An antibody Fv modelled against the TFIIH subunit TFB5

The starting design was an antibody Fv that lay against a strand and the neighbouring helices of its target, the general transcription and DNA repair factor IIH subunit TFB5 from Dothideomycetes. All structures and binding effects described here were predicted by computation, not measured.

Target sequence: MVKAIKGVLVKCDASIKSMLVQIDSQNNNDFIIEEMDEEHLLVKETKINELKSRLNSLMKSKLKEPESSDSE

Starting design: VH: EVQLVQSGAEVKKPGASVKVSCKASGYTFTDGYMHWVRQAPGQGLEWIGYIDPEDGETTYARKFQGRVTMTADTSTSTVYMELSSLRSEDTAVYYCARRTIESDTGLDYWGQGTLVTVSS VL: DVQVTQSPSSLSASVGDRVTITCRSSQSDPIITLLTILSWYLHKPGKAPQLLIYENPKRASGVPDRFSGSGSGTDFTLTISSLQPEDFATYYCQQYLGSLITFGQGTKVEIK

Modelled complex:
């Protein structure tokens, strides 16, 4: 029996969803299975932790752009 | 009739390794996932990880990364869990438990448990 | 990381009582929410855990209808509508999220 690719449903606001879609497009669409609606998307189960890590890094650099380069 | 039969109790010294077996019968071995869960004395259930016996892919809880290895032998329908660098806090009953391919979350059949005692 | 907190840690009850146990997924990420899938188990000393509820609120085969699950998202409840002598045990919720499993710390249901 062939096992299907499993997803986890993610809820976030629209601006965060836009960032996640950007990260996915920059990584050969390797993370997101399907955009569901304005605040929901289905992410590959095995990729959710990596996607969260990249989002956290992106948000940290935007909030502390001069400081994020200073190793805090 | 689905059955998961585990190897017998083990007594180990700190720093050693233990390898527990779980032999499955009563279903197509590659149509499910095999999880390992332990319970230390006086503690709750603790998930260790799982293996997909079809391709050997594993997922481990962060706490056990680097110390646990799970393997599957499809010719004997047997899963193994090896835990290295044993400490006294690893004393526990270790269970194998099946997750069916059609159910995302339920561990529907469990082995009888294997007591591993780590004593100095 | 995602944790699951079970409440209460223990309770005393009599046969025939209605018992309610809760489980909450406490996610550390304030920005995104992972919608969790929850199961419930009964565990007696010397025996393997027994699945009661999977993909909350679905009842496992052979489980009496006095056991019911409710809730969704991050807040879940197991209800035993009329406690029986065989129901004195420790109950665990189990979160499945992102290929990872986390058990609650358990609720011991004792005879009053």
């Amino acid at each position: 029996m062939v096992k299907a690719i499993k997803g986890v449903l993610v809820k976030c606001d629209a601006s965060i969803k836009s960032m996640l879609v950007q990260i996915d497009s920059q990584n050969n669409n390797d993370f997101i299975i399907e955009e569901m609606d304005e605040e929901h998307l289905l992410v590959k189960e095995t990729k959710i932790n990596e996607l969260k890590s990249r989002l956290n890094s992106l948000m940290k650099s935007k909030l502390k752009e001069p400081e994020s380069s200073d190793s805090e | 009739e689905v059955q998961l039969v585990q190897s017998g109790a083990e007594v180990k010294k700190p720093g050693a390794s233990v390898k527990v077996s779980c032999k499955a019968s009563g279903y197509t071995f590659t149509d499910g996932y095999m999880h390992w869960v332990r319970q230390a004395p006086g503690q709750g259930l603790e998930w260790i990880g799982y293996i997909d016996p079809e391709d050997g892919e594993t997922t481990y809880a962060r706490k056990f990364q680097g110390r646990v290895t799970m393997t599957a032998d499809t010719s004997t329908s047997t899963v193994y869990m090896e835990l290295s660098s044993l400490r006294s806090e690893d004393t526990a009953v270790y269970y194998c438990a099946r997750r069916t391919i059609e159910s995302d979350t339920g561990l529907d059949y469990w082995g009888q448990g294997t007591l591993v005692t780590v004593s100095s | 990381d995602v944790q699951v907190t079970q409440s209460p840690s223990s309770l005393s009850a009599s046969v025939g009582d209605r018992v309610t146990i809760t489980c909450r997924s406490s996610q550390s990420d304030p920005i995104i929410t992972l919608l969790t899938i929850l199961s419930w188990y009964l565990h007696k000393p010397g025996k393997a855990p027994q699945l009661l509820i999977y993909e909350n609120p679905k009842r496992a085969s052979g489980v009496p209808d006095r056991f019911s699950g409710s809730g969704s998202g991050t807040d879940f409840t197991l209800t035993i509508s009329s406690l029986q002598p065989e129901d004195f045990a420790t109950y665990y919720c189990q979160q499945y999220l992102g290929s990872l499993i986390t058990f609650g710390q358990g609720t011991k249901v004792e005879i009053k």

Numbering is sequential along each chain. Binder residues are marked VH or VL, and unmarked residues belong to the target.

CDR-L1 supplied much of the starting interface. The backbones of VL T33 and VL L35 hydrogen-bonded to the target strand at K11 and L9. VL I31 rested on I16 and M59, VL I32 on V10, C12 and K52, and VL L34 on V10 and I48. In CDR-L3, VL Y96 and VL S99 met E45, while VH D52 and VH D104 formed salt bridges with the loop lysines K3 and K6. Each later design was made from, and compared with, the best so far, called the parent.

When VH E102→V was applied in CDR-H3, predicted binding went down. The glutamate had held no stable contact with the target, and the variant could not be placed reliably, so the contacts did not explain the loss.

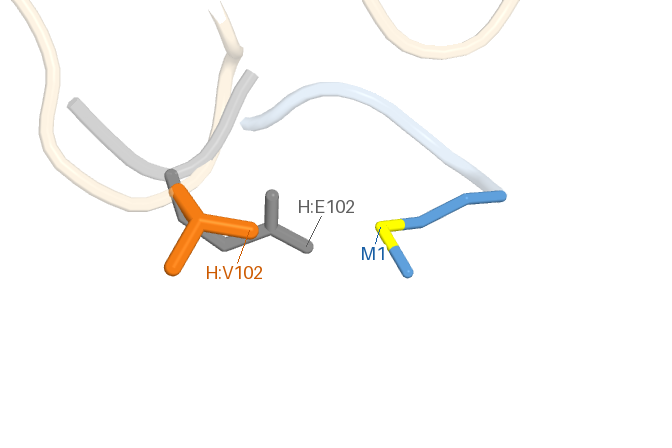
VH E102→V is laid onto the parent's pose near target M1, with the old side chain gray, the new one orange and the target blue. Each close-up shows one of several predicted models, with close polar atoms joined by dashes; the description keeps to bonds found in a majority of the models.

For VL I32→R, in CDR-L1, the computed result was a loss relative to the parent. The isoleucine had nestled against V10, C12 and K52, between strand and helix. No dependable pose emerged for arginine, whose charge was probably ill suited to a largely nonpolar site bordered by a lysine.

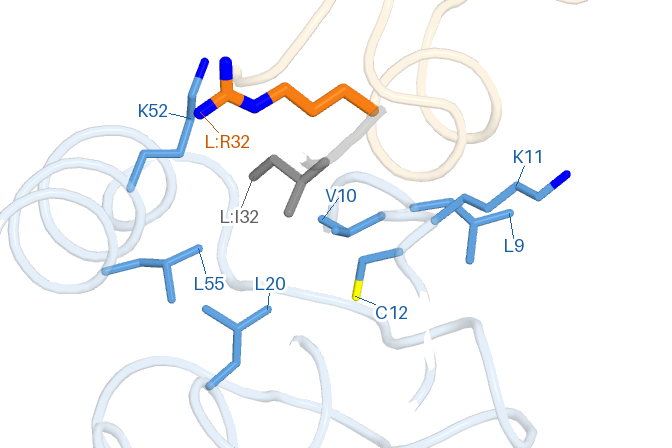
VL I32→R is overlaid on the parent's pose among target V10, C12, L20, K52 and L55.

Introducing VL I32→Y gave looser binding in the model. Its placement was uncertain, so what became of the packing on V10, C12 and K52 was unknown. Since tyrosine is uncharged, the result suggested that size and shape also mattered here.

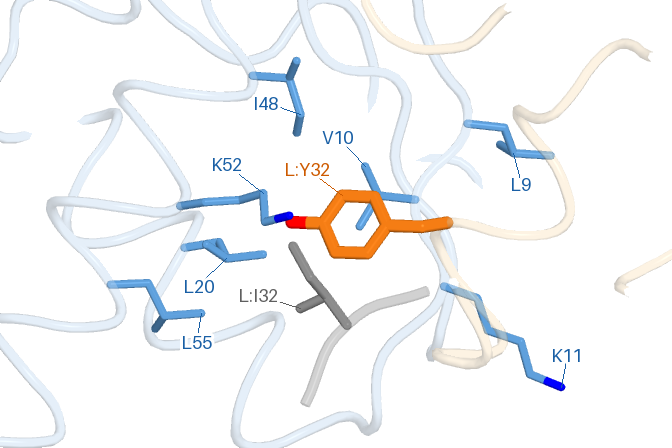
VL I32→Y is overlaid on the parent's pose beside target V10, I48, K52 and L55.

The predicted verdict on VL G98→L, in CDR-L3, was a large improvement. Glycine had only grazed V8, E45 and I48, whereas leucine packed against all three, apparently filling a space between strand and helix with nonpolar surface. The surroundings adjusted too. VH Y50 gained a hydrogen bond to K6, VL S99 gained a backbone hydrogen bond to E45, and VL L34 reached V8. VH T30 and VH I101 let go of K3, and VL Y96 lost its hydrogen bond to E45. This design became the parent.

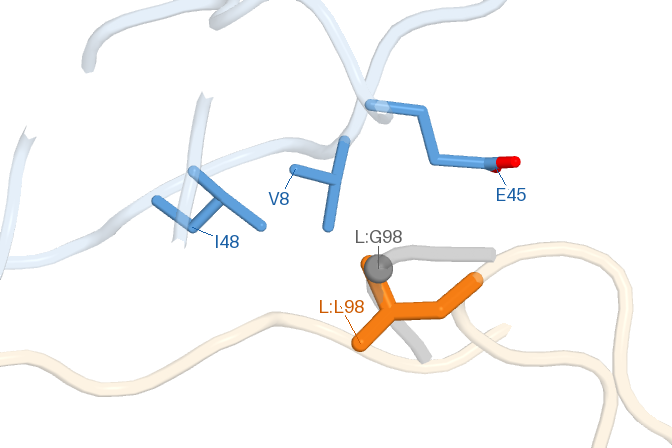
VL G98→L is shown with target V8, E45 and I48.

In silico, the affinity of VL L34→I declined relative to the parent. Both isomers packed on V8 and I48 from CDR-L1, but VH Y50 lost its hydrogen bond to K6 while VL Y96 came to rest on that lysine. Branching closer to the backbone may have shifted the fit.

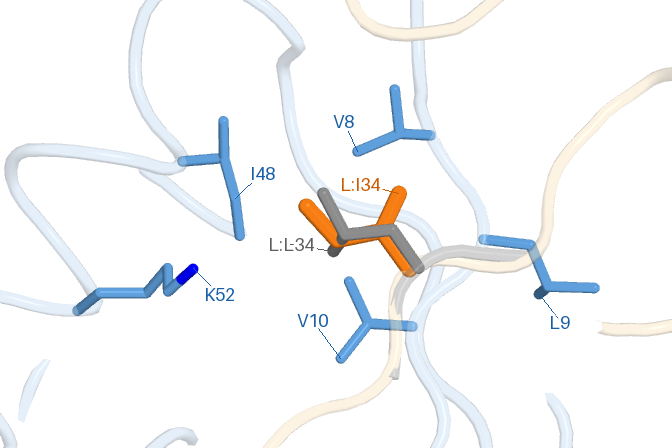
VL L34→I is shown with target V8, V10, I48 and K52.

For VH E57→S + VL I32→T, the computed call was much weaker binding. VH E57, in CDR-H2, had made no lasting contact, while VL I32 in this parent lay against V10, L20, K52 and L55. The variant had no trustworthy pose. A smaller, more polar threonine in that pocket was the likelier cause, but the two edits were not tested separately.

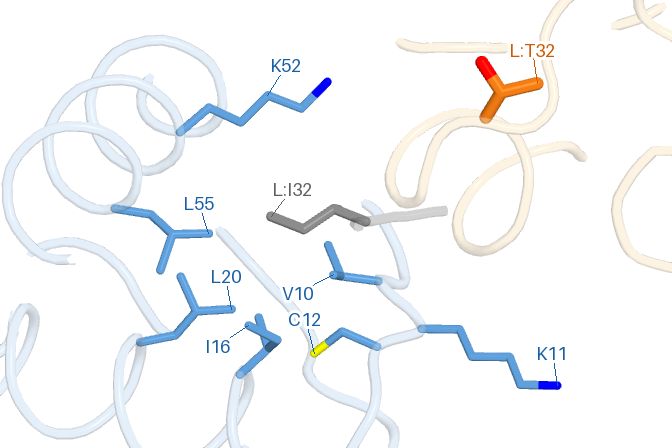
VL I32→T is overlaid on the parent's pose among target V10, L20, K52 and L55.

With VL T33→D applied in CDR-L1, predicted binding fell sharply. Threonine had paired with K11 backbone to backbone, and the aspartate variant could not be positioned with confidence. An acid beside a lysine might look attractive, but it may have disturbed the loop shape that the pairing required.

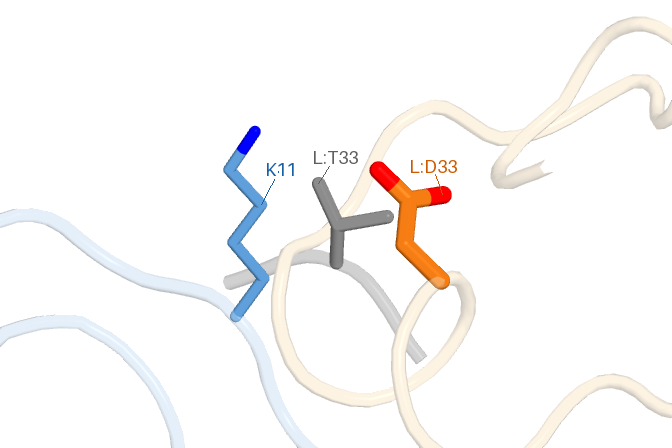
VL T33→D is overlaid on the parent's pose next to target K11.

When VL I32→Q was examined, the modelled result was a large loss relative to the parent. No reliable arrangement replaced the isoleucine's contacts with V10, L20, K52 and L55. Burying an amide without hydrogen-bond partners is costly, which could explain why glutamine fared poorly.

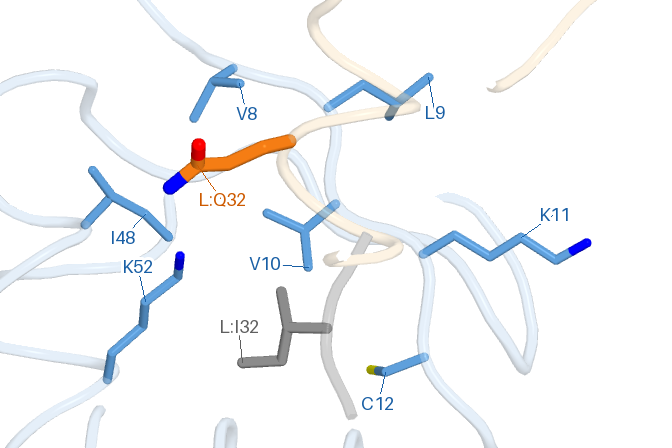
VL I32→Q is overlaid on the parent's pose near target V10, C12, I48 and K52.

Introducing VH Y50→W + VL L98→R led to looser predicted binding. In CDR-H2, tryptophan gave up the tyrosine's hydrogen bond to K6 and found no consistent partner. Arginine still packed on E45 and I48 and added a hydrogen bond to N49, but it no longer met V8. Either lost contact could have been responsible.

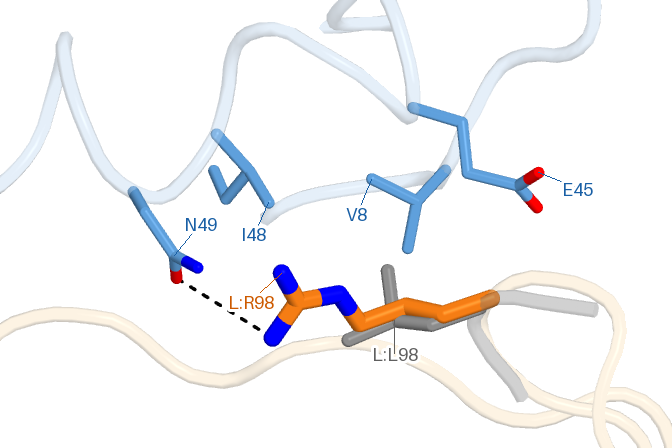
VL L98→R is shown with target V8, E45, I48 and N49.

The computed verdict on VL S99→Y, in CDR-L3, was far worse binding. Serine had hydrogen-bonded to both K6 and E45, with a backbone bond to E45 as well. The variant's pose was unresolved, but a bulky ring probably could not place its hydroxyl where serine had.

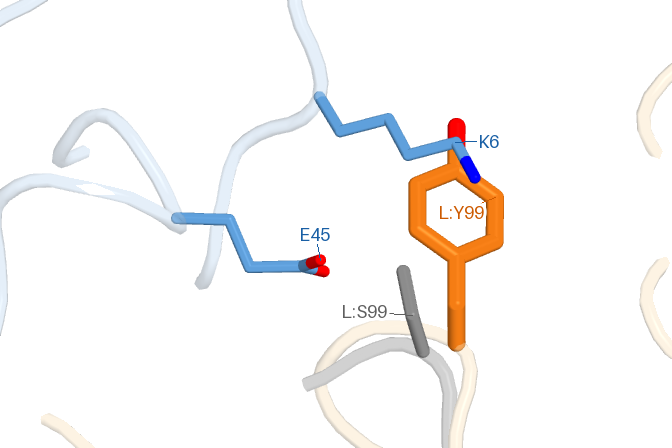
VL S99→Y is overlaid on the parent's pose with target K6 and E45.

In silico, the affinity of VH D52→Q + VL S99→K declined steeply. The first edit removed the CDR-H2 charge that had paired with K3. The second replaced the serine linking K6 and E45 with a long cation that K6 might repel. No credible pose was found, and the blame could not be divided.

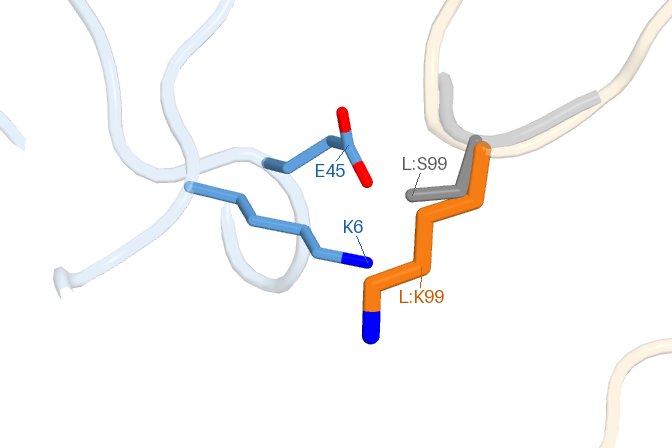
VL S99→K is overlaid on the parent's pose with target K6 and E45.

For VL I31→Y, in CDR-L1, the predicted call was an improvement over the parent. Tyrosine kept the isoleucine's contacts with I16 and M59 and also reached L55, so the larger ring seemed to cover this nonpolar helical surface more fully. Next door, VL I32 exchanged L20 and L55 for C12. The edit was carried forward.

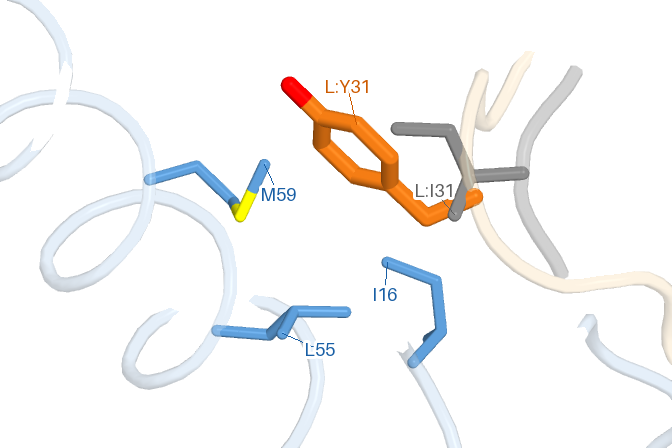
VL I31→Y is shown with target I16, L55 and M59.

When VL T36→P + VL P57→S was applied, predicted binding went up, and this design became the parent. Neither position, in CDR-L1 and CDR-L2 respectively, held a stable target contact before or after, so the contacts offered no explanation. Proline may have stiffened CDR-L1 in a useful shape, but neither edit was tried alone.

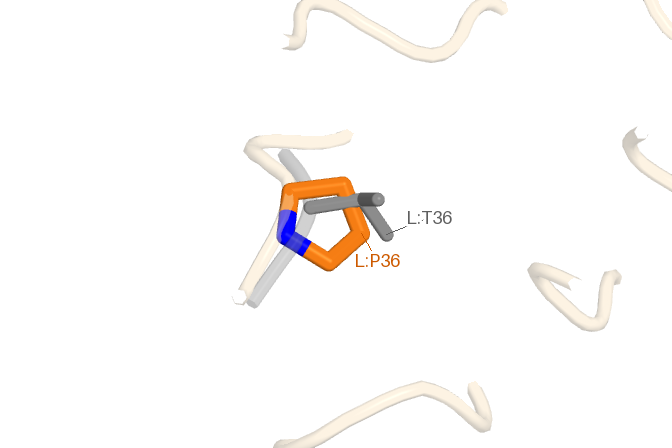
VL T36→P is shown with no target residue near enough to draw.

For VL I32→E, the computed result was a large loss relative to the parent. Isoleucine had packed on V10, C12 and K52, whereas glutamate made no persistent contact and the Fv took a different pose. The cost of burying a carboxylate presumably outweighed any attraction to K52.

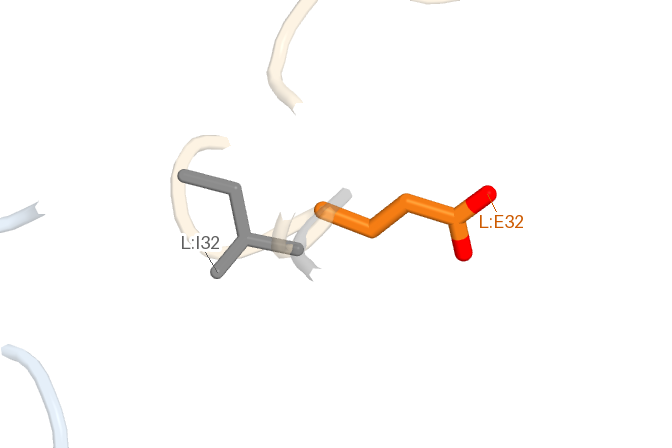
VL I32→E is shown with the parent laid onto the new pose and no target residue near enough to draw.

Introducing VL L98→M left predicted binding about steady. Leucine in this parent touched V8 and E45. Methionine touched both and I48 as well, and VH E57 gained a salt bridge with K3. The added contacts brought no clear advantage, suggesting that either nonpolar side chain filled the space adequately, and the parent was kept.

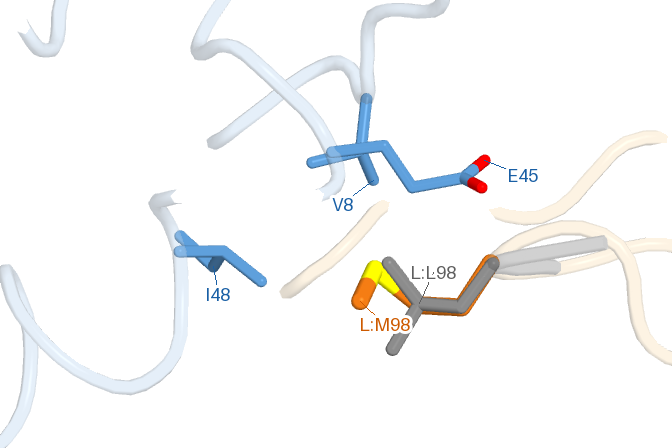
VL L98→M is shown with target V8, E45 and I48.

The best design overall carried VL I31→Y + VL T36→P + VL P57→S + VL G98→L, with VH unchanged. It was predicted to bind far better than the start, and its interface was modelled with confidence.

Final design: VH: EVQLVQSGAEVKKPGASVKVSCKASGYTFTDGYMHWVRQAPGQGLEWIGYIDPEDGETTYARKFQGRVTMTADTSTSTVYMELSSLRSEDTAVYYCARRTIESDTGLDYWGQGTLVTVSS VL: DVQVTQSPSSLSASVGDRVTITCRSSQSDPYITLLPILSWYLHKPGKAPQLLIYENSKRASGVPDRFSGSGSGTDFTLTISSLQPEDFATYYCQQYLLSLITFGQGTKVEIK

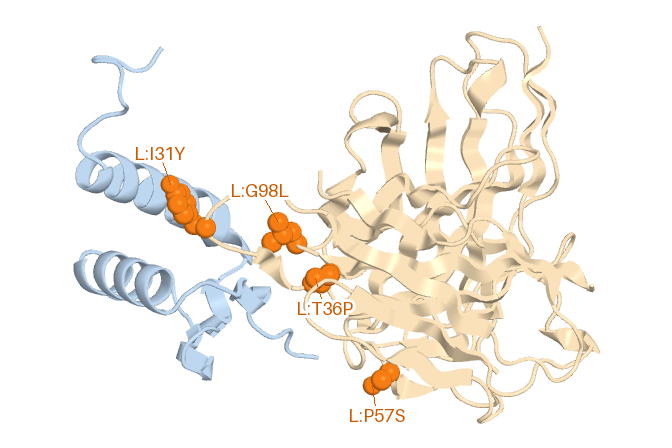
The final complex is shown with the target pale blue, the binder pale orange and the side chains that differ from the start as orange spheres.

Taken together, the predictions favored a binder that paired its backbone with the target strand, through VL T33 and VL L35, and covered the adjacent nonpolar surface with well-fitted side chains. That meant tyrosine at VL 31 over I16, L55 and M59, isoleucine at VL 32 against V10, C12 and K52, leucine at VL 34 on V8 and I48, and leucine or methionine at VL 98 by V8 and E45. Polar contacts completed the site, with the small VL S99 linking K6 and E45, the hydroxyl-bearing VH Y50 meeting K6 and the acidic VH D52 pairing with K3. VL P36 and VL S57 were favored as a pair.

The predictions disfavored charged, polar or aromatic replacements at VL 32, aspartate at VL 33, isoleucine at VL 34, glycine at VL 98, bulk at VL 99 and valine at VH 102. Against this target they mainly rewarded close nonpolar fit, and no design that placed a new charge beside an opposite one came out ahead.